The target was the archaeal DNA-directed RNA polymerase subunit Rpo11: MQVELMEKEGTEMKVKIVGEGHSFTNVLRKKLHEDERIEIASYNIDHPLLSDPVLRVKTSEKKSPKRALIRAAKSLSEEYEEIKMKLEKALEQ

The starting design was an 84-residue minibinder: MLLFEIRRPGIRVELVREDGREVVYITFIQGGGEPDVTERYEPAAAARRLESLPRTTLRFARIALENIKGPDDEDNADLRRRRQ

The site ran along the target's long C-terminal helix, from K66 to L91. The binder's strands and first helix covered target Y80, I83, L87 and L91, while binder F60 sat in a hydrophobic pocket formed by target M1, V3, I17, F24, L28, L69 and A73. Nearby, binder I68 lay against the target's strands.

All structures and binding outcomes described here came from a structure prediction model, and none was measured experimentally. Each round edited the running best, and edited positions always refer to the binder.

## Round 1: positions 4 and 70

The edits were F to W at position 4 and G to D at position 70. F4, on the first strand, touched target K86, L87 and A90, while the loop residue G70 had no steady partner. The modelled interface improved, and this variant became the running best. W4 kept the same partners, and D70 formed a salt bridge with target K8. Either the broader ring or the charge pair could have been responsible.

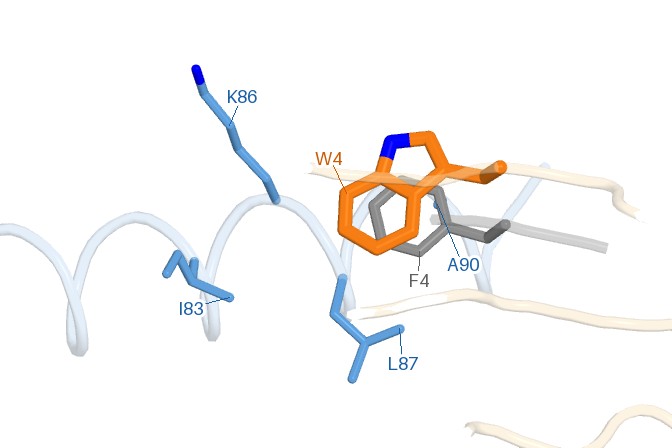
F to W at position 4 beside target I83, K86, L87 and A90, with the old side chain gray, the new one orange and target residues blue. The close-ups each come from a single predicted structure, whose polar contacts are dashed; only those that persist from model to model count as bonds in the text.

## Round 2: positions 57 and 74

T to D at position 57 was paired with E to P at position 74. T57, in the first helix, rested against target F24, L76, S77 and Y80, and the loop residue E74 grazed target R67. The pair was predicted to weaken binding greatly and was dropped. D57 retained only target S77, and P74 had no steady contact. A carboxylate probably suited this largely nonpolar patch poorly, though proline may also have disturbed the loop.

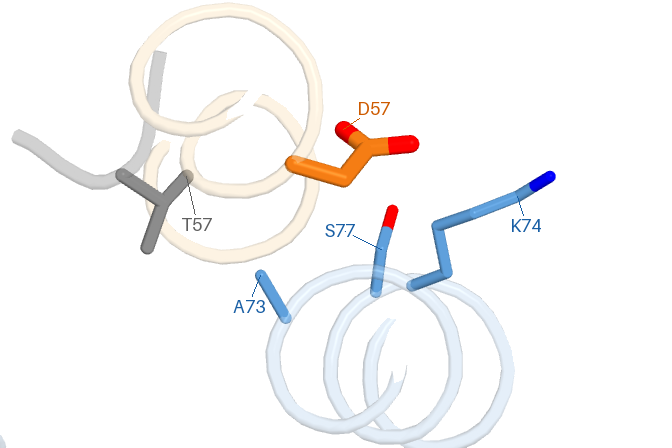
T to D at position 57 near target A73, K74 and S77, with the old binder overlaid on the new pose.

## Round 3: positions 28 and 79

This round combined F to I at position 28 with L to F at position 79. F28, on the third strand, brushed target S23, and L79, in the second helix, had no steady partner. Predicted binding was essentially unchanged, so the running best stood. I28 settled against target S23 and F79 remained free, suggesting that neither position carried much of this interface.

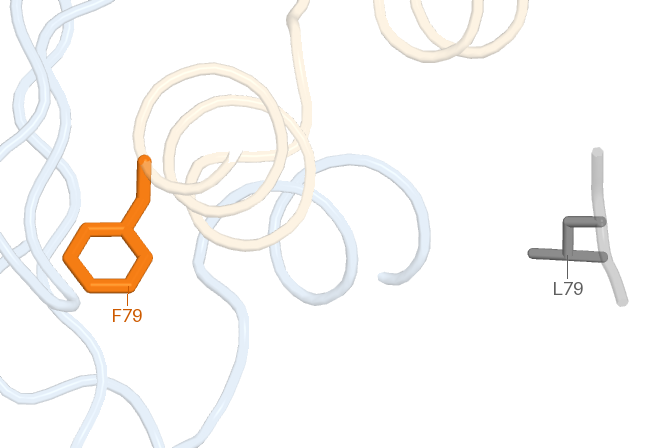
L to F at position 79, overlaid on the new pose, with no target residue near enough to draw.

## Round 4: positions 59 and 75

The edits were R to A at position 59, in the first helix, and D to N at position 75, in a loop. R59 lightly touched target M1, as D75 did target R67. The modelled interface held level, and neither edit was kept. A59 made no steady contact and N75 still grazed target R67, consistent with peripheral roles.

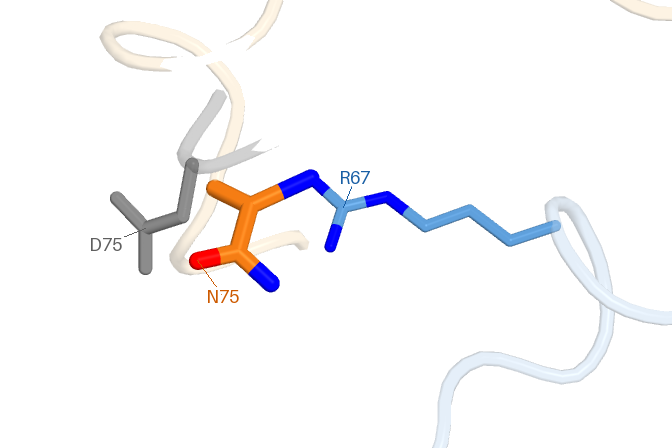
D to N at position 75 beside target R67.

## Round 5: positions 31 and 50

G to Y at position 31 accompanied L to K at position 50. The loop residue G31 skimmed target H22, N26 and Y43, while L50, in the first helix, lay against target I83, K84 and L87. By the model, this variant was less likely to bind, and it was set aside. Y31 reached target R29, and K50 lost target I83 but formed a salt bridge with E88. That bridge may not have repaid the loss of leucine's nonpolar fit, although the edits were not separated.

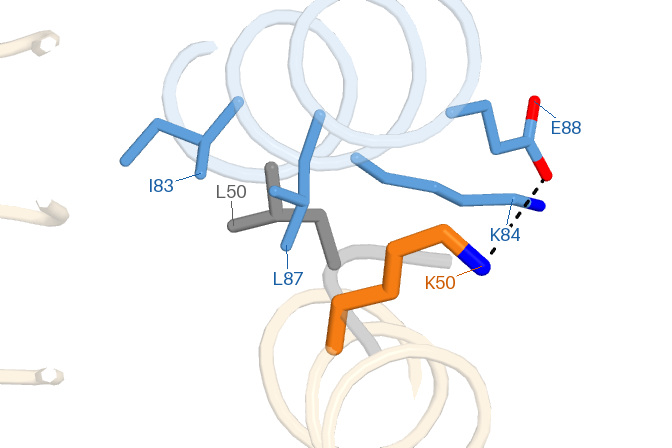
L to K at position 50 among target I83, K84, L87 and E88.

## Round 6: positions 11 and 50

Next came I to V at position 11 and L to E at position 50. I11, on the second strand, touched target Y80, and L50 covered target I83, K84 and L87. The modelled interface deteriorated sharply, and the running best stood. V11 still met target Y80, whereas E50 lost target L87. With both charges now faring poorly, position 50 appeared to favor an aliphatic side chain.

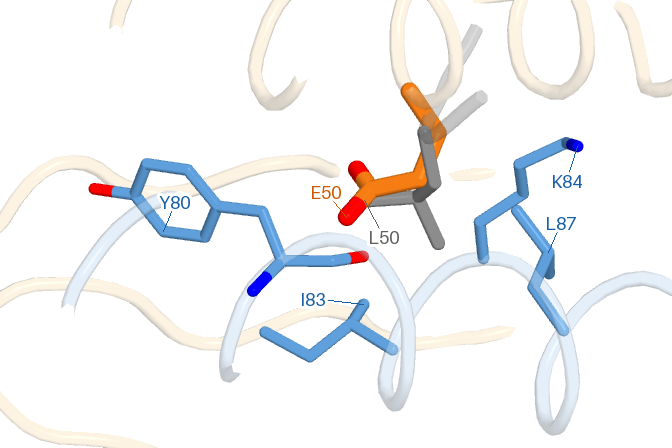
L to E at position 50 among target Y80, I83, K84 and L87.

## Round 7: positions 70 and 76

Two loop edits were made, D to Q at position 70 and N to E at position 76. D70 was paired with target K8, and N76 had no steady partner. Predicted binding barely moved, and neither edit was retained. Neither new residue held a target contact. The salt bridge therefore seemed dispensable, hinting that W4 had mattered more in round 1.

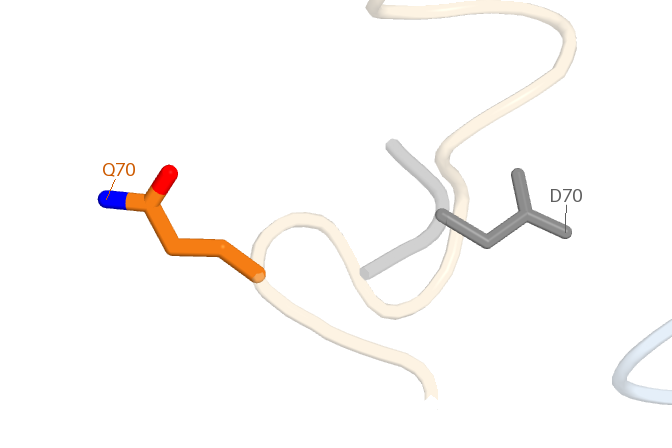
D to Q at position 70, overlaid on the new pose, with no target residue near enough to draw.

## Round 8: positions 60 and 79

F to Q at position 60 was combined with L to F at position 79. F60, in the first helix, filled the hydrophobic pocket, while L79 had no steady contact. The edits were predicted to weaken binding and were discarded. Q60 only grazed target M1, F79 brushed target K62, and the binder shifted. Because F79 had been tolerated in round 3, losing the buried phenyl ring was the likelier cause.

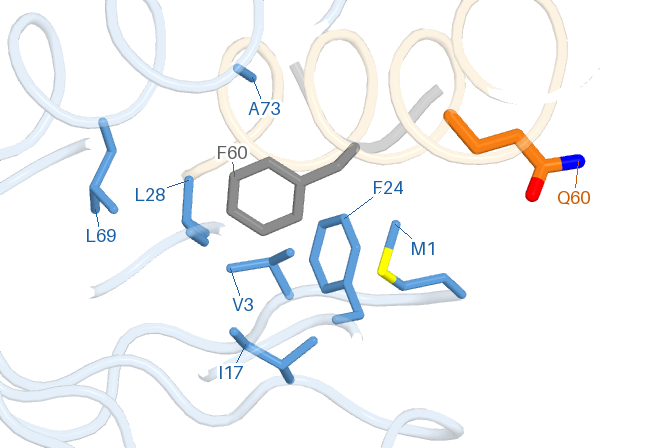
F to Q at position 60 with target M1, V3, I17, F24, L28, L69 and A73.

## Round 9: positions 51 and 73

The edits were E to M at position 51 and D to S at position 73. E51, in the first helix, leaned on target K84, and the loop residue D73 hydrogen-bonded to target S64. The modelled interface was about as good as before, and the running best stood. M51 kept its neighbor while S73 lost the hydrogen bond, so neither acid seemed essential.

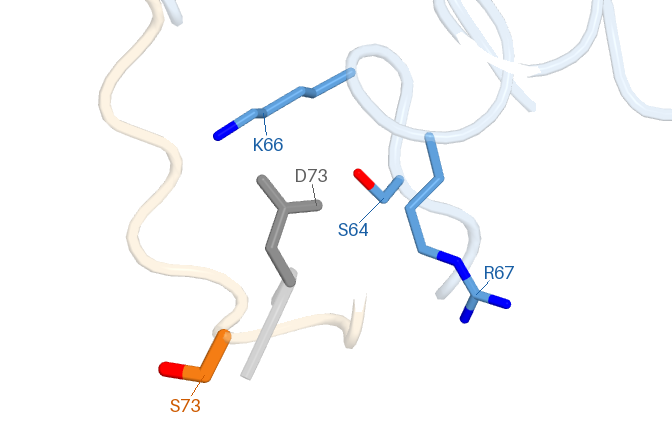
D to S at position 73 near target S64, K66 and R67.

## Round 10: positions 28 and 34

F to H at position 28 came with E to K at position 34. F28 brushed target S23, and E34 lay against target H22. By the model, binding was about equally likely, and the edits were not kept. Both replacements retained those contacts, suggesting little preference for charge at this edge.

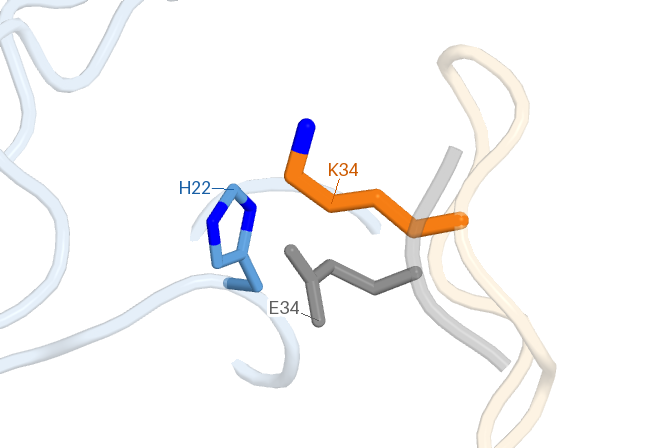
E to K at position 34 beside target H22.

## Round 11: positions 82 and 83

The second helix received R to L at position 82 and R to L at position 83. R82 sat near the like charge of target K74, and R83 had no steady partner. The modelled interface improved greatly, giving a new running best. L82 packed against target R71 and K74, and L83 against target I70 and K74. Binder D75 and D78 also gained polar contacts with target R67. The leucines probably relieved repulsion from this basic stretch while covering its nonpolar atoms, though their shares were not resolved.

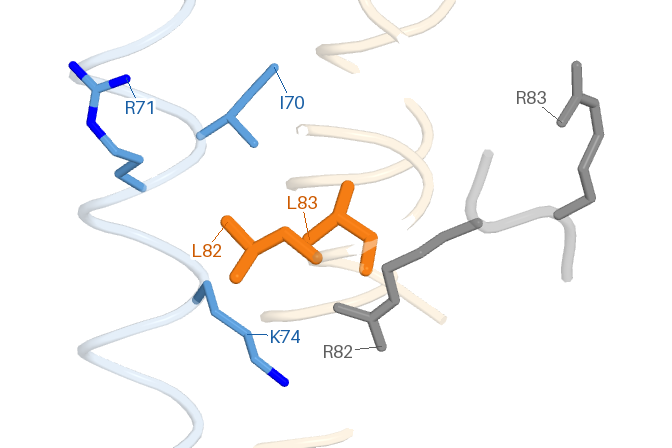
R to L at positions 82 and 83, overlaid on the new pose, with target I70, R71 and K74.

## Round 12: positions 53 and 63

The first helix received L to F at position 53 and I to V at position 63. L53 touched target Y80, and I63 touched target M1 and V3. The pair was predicted to weaken binding and was dropped. F53 stayed on target Y80, while V63 exchanged target M1 for Q2. Binder L50 and T57 lost target L87 and A73, respectively. Either change in size may have unsettled the helix's fit.

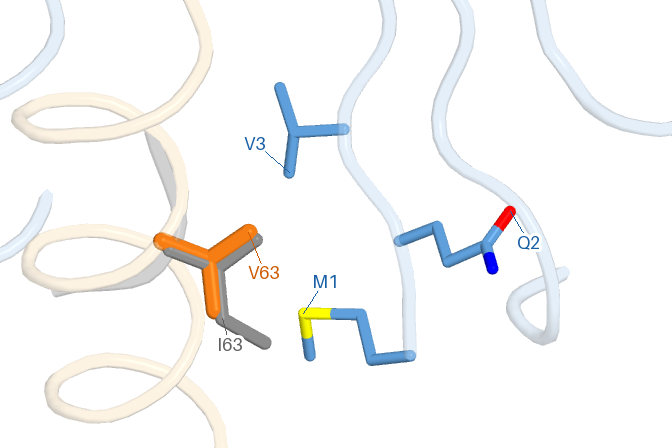
I to V at position 63 beside target M1, Q2 and V3.

## Round 13: positions 68 and 76

The loop edits were I to E at position 68 and N to Y at position 76. I68 nestled among target V3, L5, M13, V15 and K66, and N76 grazed target K66. By the model, the variant was far less likely to bind, and the running best stood. E68 left the hydrophobic patch for salt bridges with target K8 and K66, binder D70 and D72 lost theirs with K8, and Y76 had no steady contact. The new charge pairs apparently could not replace a buried isoleucine.

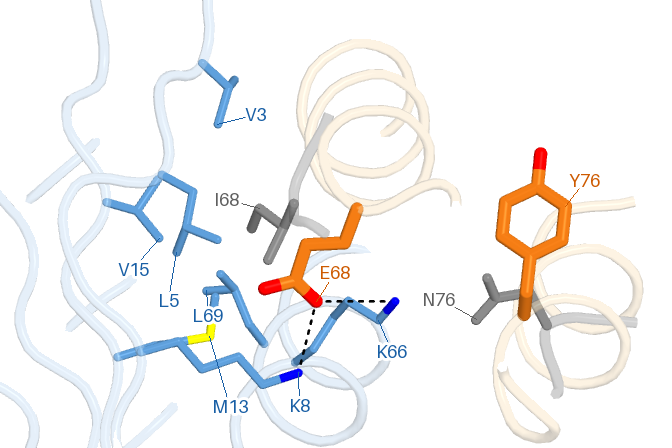
I to E at position 68 and N to Y at position 76, with target V3, L5, K8, M13, V15, K66 and L69.

## Round 14: positions 58 and 60

L to F at position 58 was paired with F to R at position 60, both in the first helix. L58 touched target S77, and F60 occupied the pocket. The modelled interface deteriorated severely, and both edits were discarded. The binder shifted, bringing F58 against target F24, V27, L76, S77 and Y80, while R60 merely brushed target M1. The nonpolar pocket probably could not accommodate a charge.

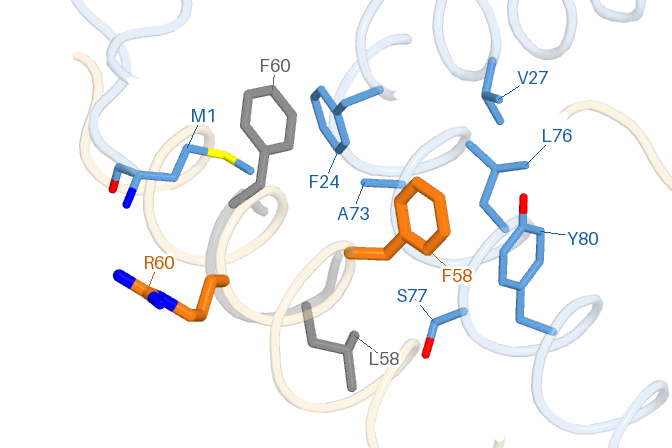
L to F at position 58 and F to R at position 60, with target M1, F24, V27, A73, L76, S77 and Y80.

## Round 15: positions 29 and 54

The edits were I to Y at position 29 and P to A at position 54. The loop residue I29 made a backbone hydrogen bond to target N26, and P54, in the first helix, touched target S77, Y80 and E81. The pair was predicted to strengthen binding and was carried forward. Y29 kept the backbone bond and A54 lost target Y80, while binder A47 gained contact with target K84, E51 formed a salt bridge to it, and binder T56 reached target F24. Removing a proline may have relaxed the helix, but neither edit was tested alone.

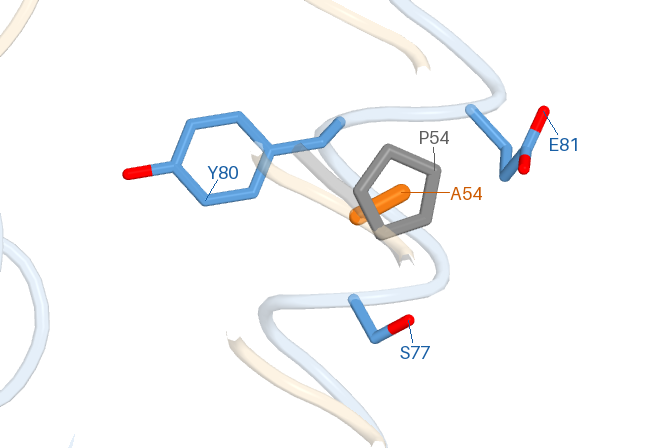
P to A at position 54 beside target S77, Y80 and E81.

## Round 16: positions 28 and 58

F to L at position 28 accompanied L to M at position 58. F28 rested on target S23, and L58 skimmed target K74 and S77. Predicted binding stayed level, and the running best stood. L28 kept its partner and M58 packed more closely on both of its own, but covering these polar residues seemed to add little.

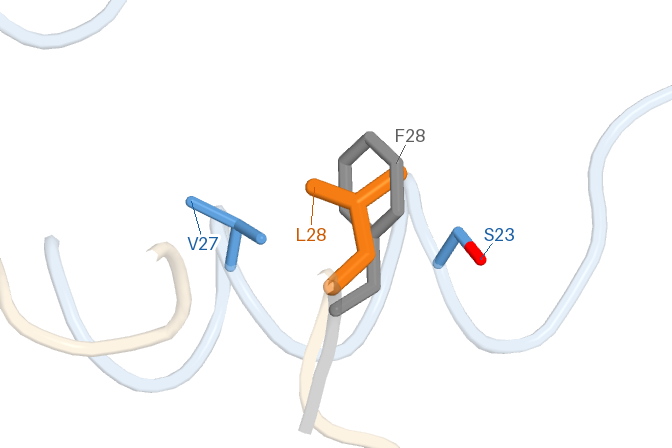
F to L at position 28 near target S23 and V27.

## Round 17: positions 24 and 31

This round combined V to F at position 24 with G to Y at position 31. V24, on the third strand, touched target L87, and G31 grazed target N26. The modelled interface neither improved nor deteriorated, and the edits were dropped. F24 added target L91, and Y31 spread over target N26, R29, S42 and Y43. Contacts lost by binder I11 and L15 may have offset these gains.

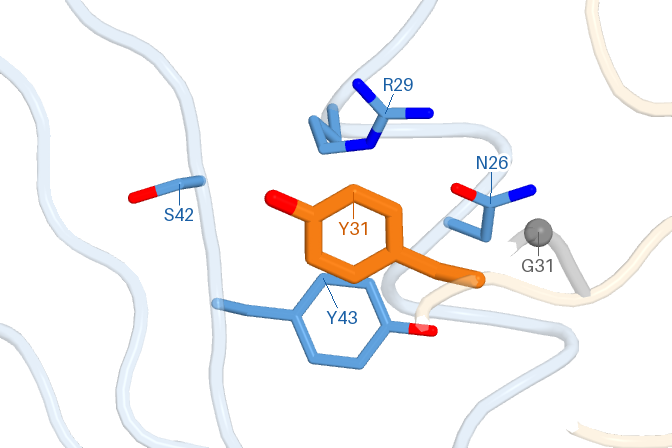
G to Y at position 31 with target N26, R29, S42 and Y43.

## Round 18: positions 60 and 61

The edits were F to Y at position 60 and A to W at position 61. F60 filled the pocket, and its helical neighbor A61 brushed target I70 and A73. They were predicted to weaken binding greatly and were not kept. Y60 retained only target M1, while W61 took over much of the pocket. Tyrosine's hydroxyl may have resisted burial, or tryptophan's bulk may have displaced it.

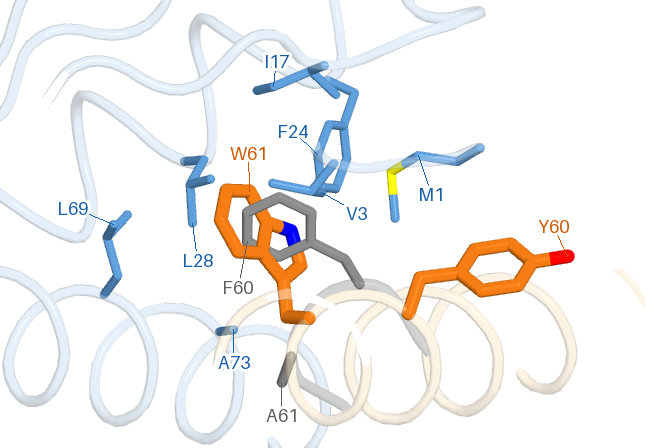
F to Y at position 60 and A to W at position 61, with target M1, V3, I17, F24, L28, L69 and A73.

## Round 19: positions 50 and 79

L to Y at position 50 came with L to W at position 79. L50 touched target I83 and K84, and L79 now lay against target R67, I70 and R71. By the model, binding became less likely, and the running best stood. Y50 reached target Y80, binder I11 and V13 lost target Y80 and I83, respectively, and W79 lost target R71. Either ring may have been too bulky for a space that suited leucine.

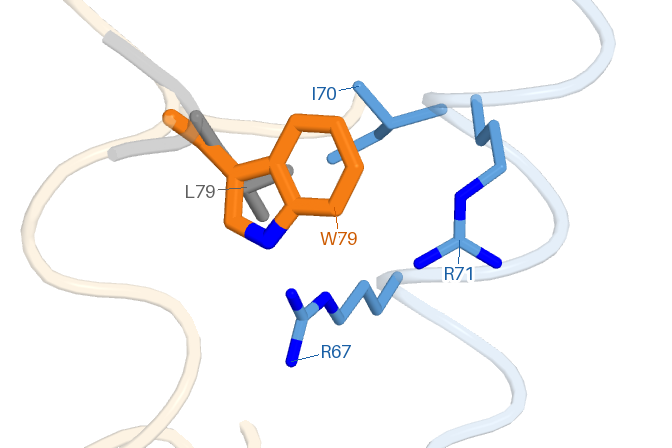
L to W at position 79 beside target R67, I70 and R71.

## What the predictions favored

The best design overall came from round 15: MLLWEIRRPGIRVELVREDGREVVYITFYQGGGEPDVTERYEPAAAARRLESLARTTLRFARIALENIKDPDDEDNADLRRLLQ

It carried W4, Y29, A54, D70, L82 and L83. Its interface was modelled with confidence, and it was predicted to be far more likely to bind than the start.

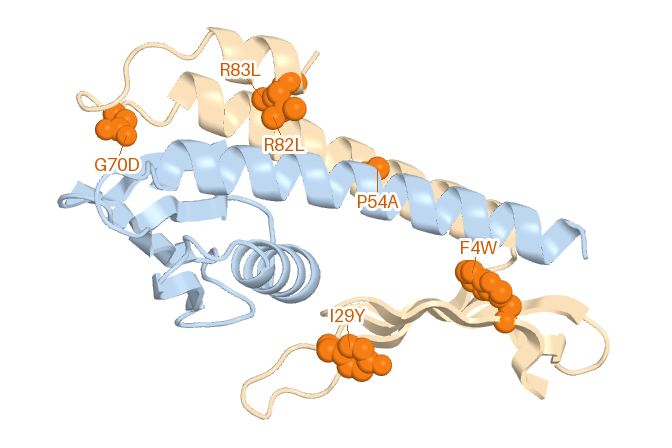
The final complex, with the target pale blue, the binder pale orange and side chains that differ from the start as orange spheres.

The predictions favored a hydrophobic core of binder residues: phenylalanine at position 60 in the pocket, isoleucine at 68 on the target's strands, uncharged threonine at 57 beside target F24 and L76, and leucine at 50 against target I83. Around this core they favored leucines at binder positions 82 and 83, facing target I70, R71 and K74, with acidic residues nearby to meet target R67. Binder W4 with D70, and Y29 with A54, were favored as pairs, and L53 and I63 were best left together. Binder positions 28, 34, 51, 59, 70, 73 and 75 tolerated the substitutions tried.

The predictions argued against polar or charged side chains in the core, even where they gained salt bridges, and against arginines facing the target's basic stretch. Larger rings at or beside well-fitted positions also tended to fare poorly, and extra contacts at the rim did not by themselves improve predicted binding.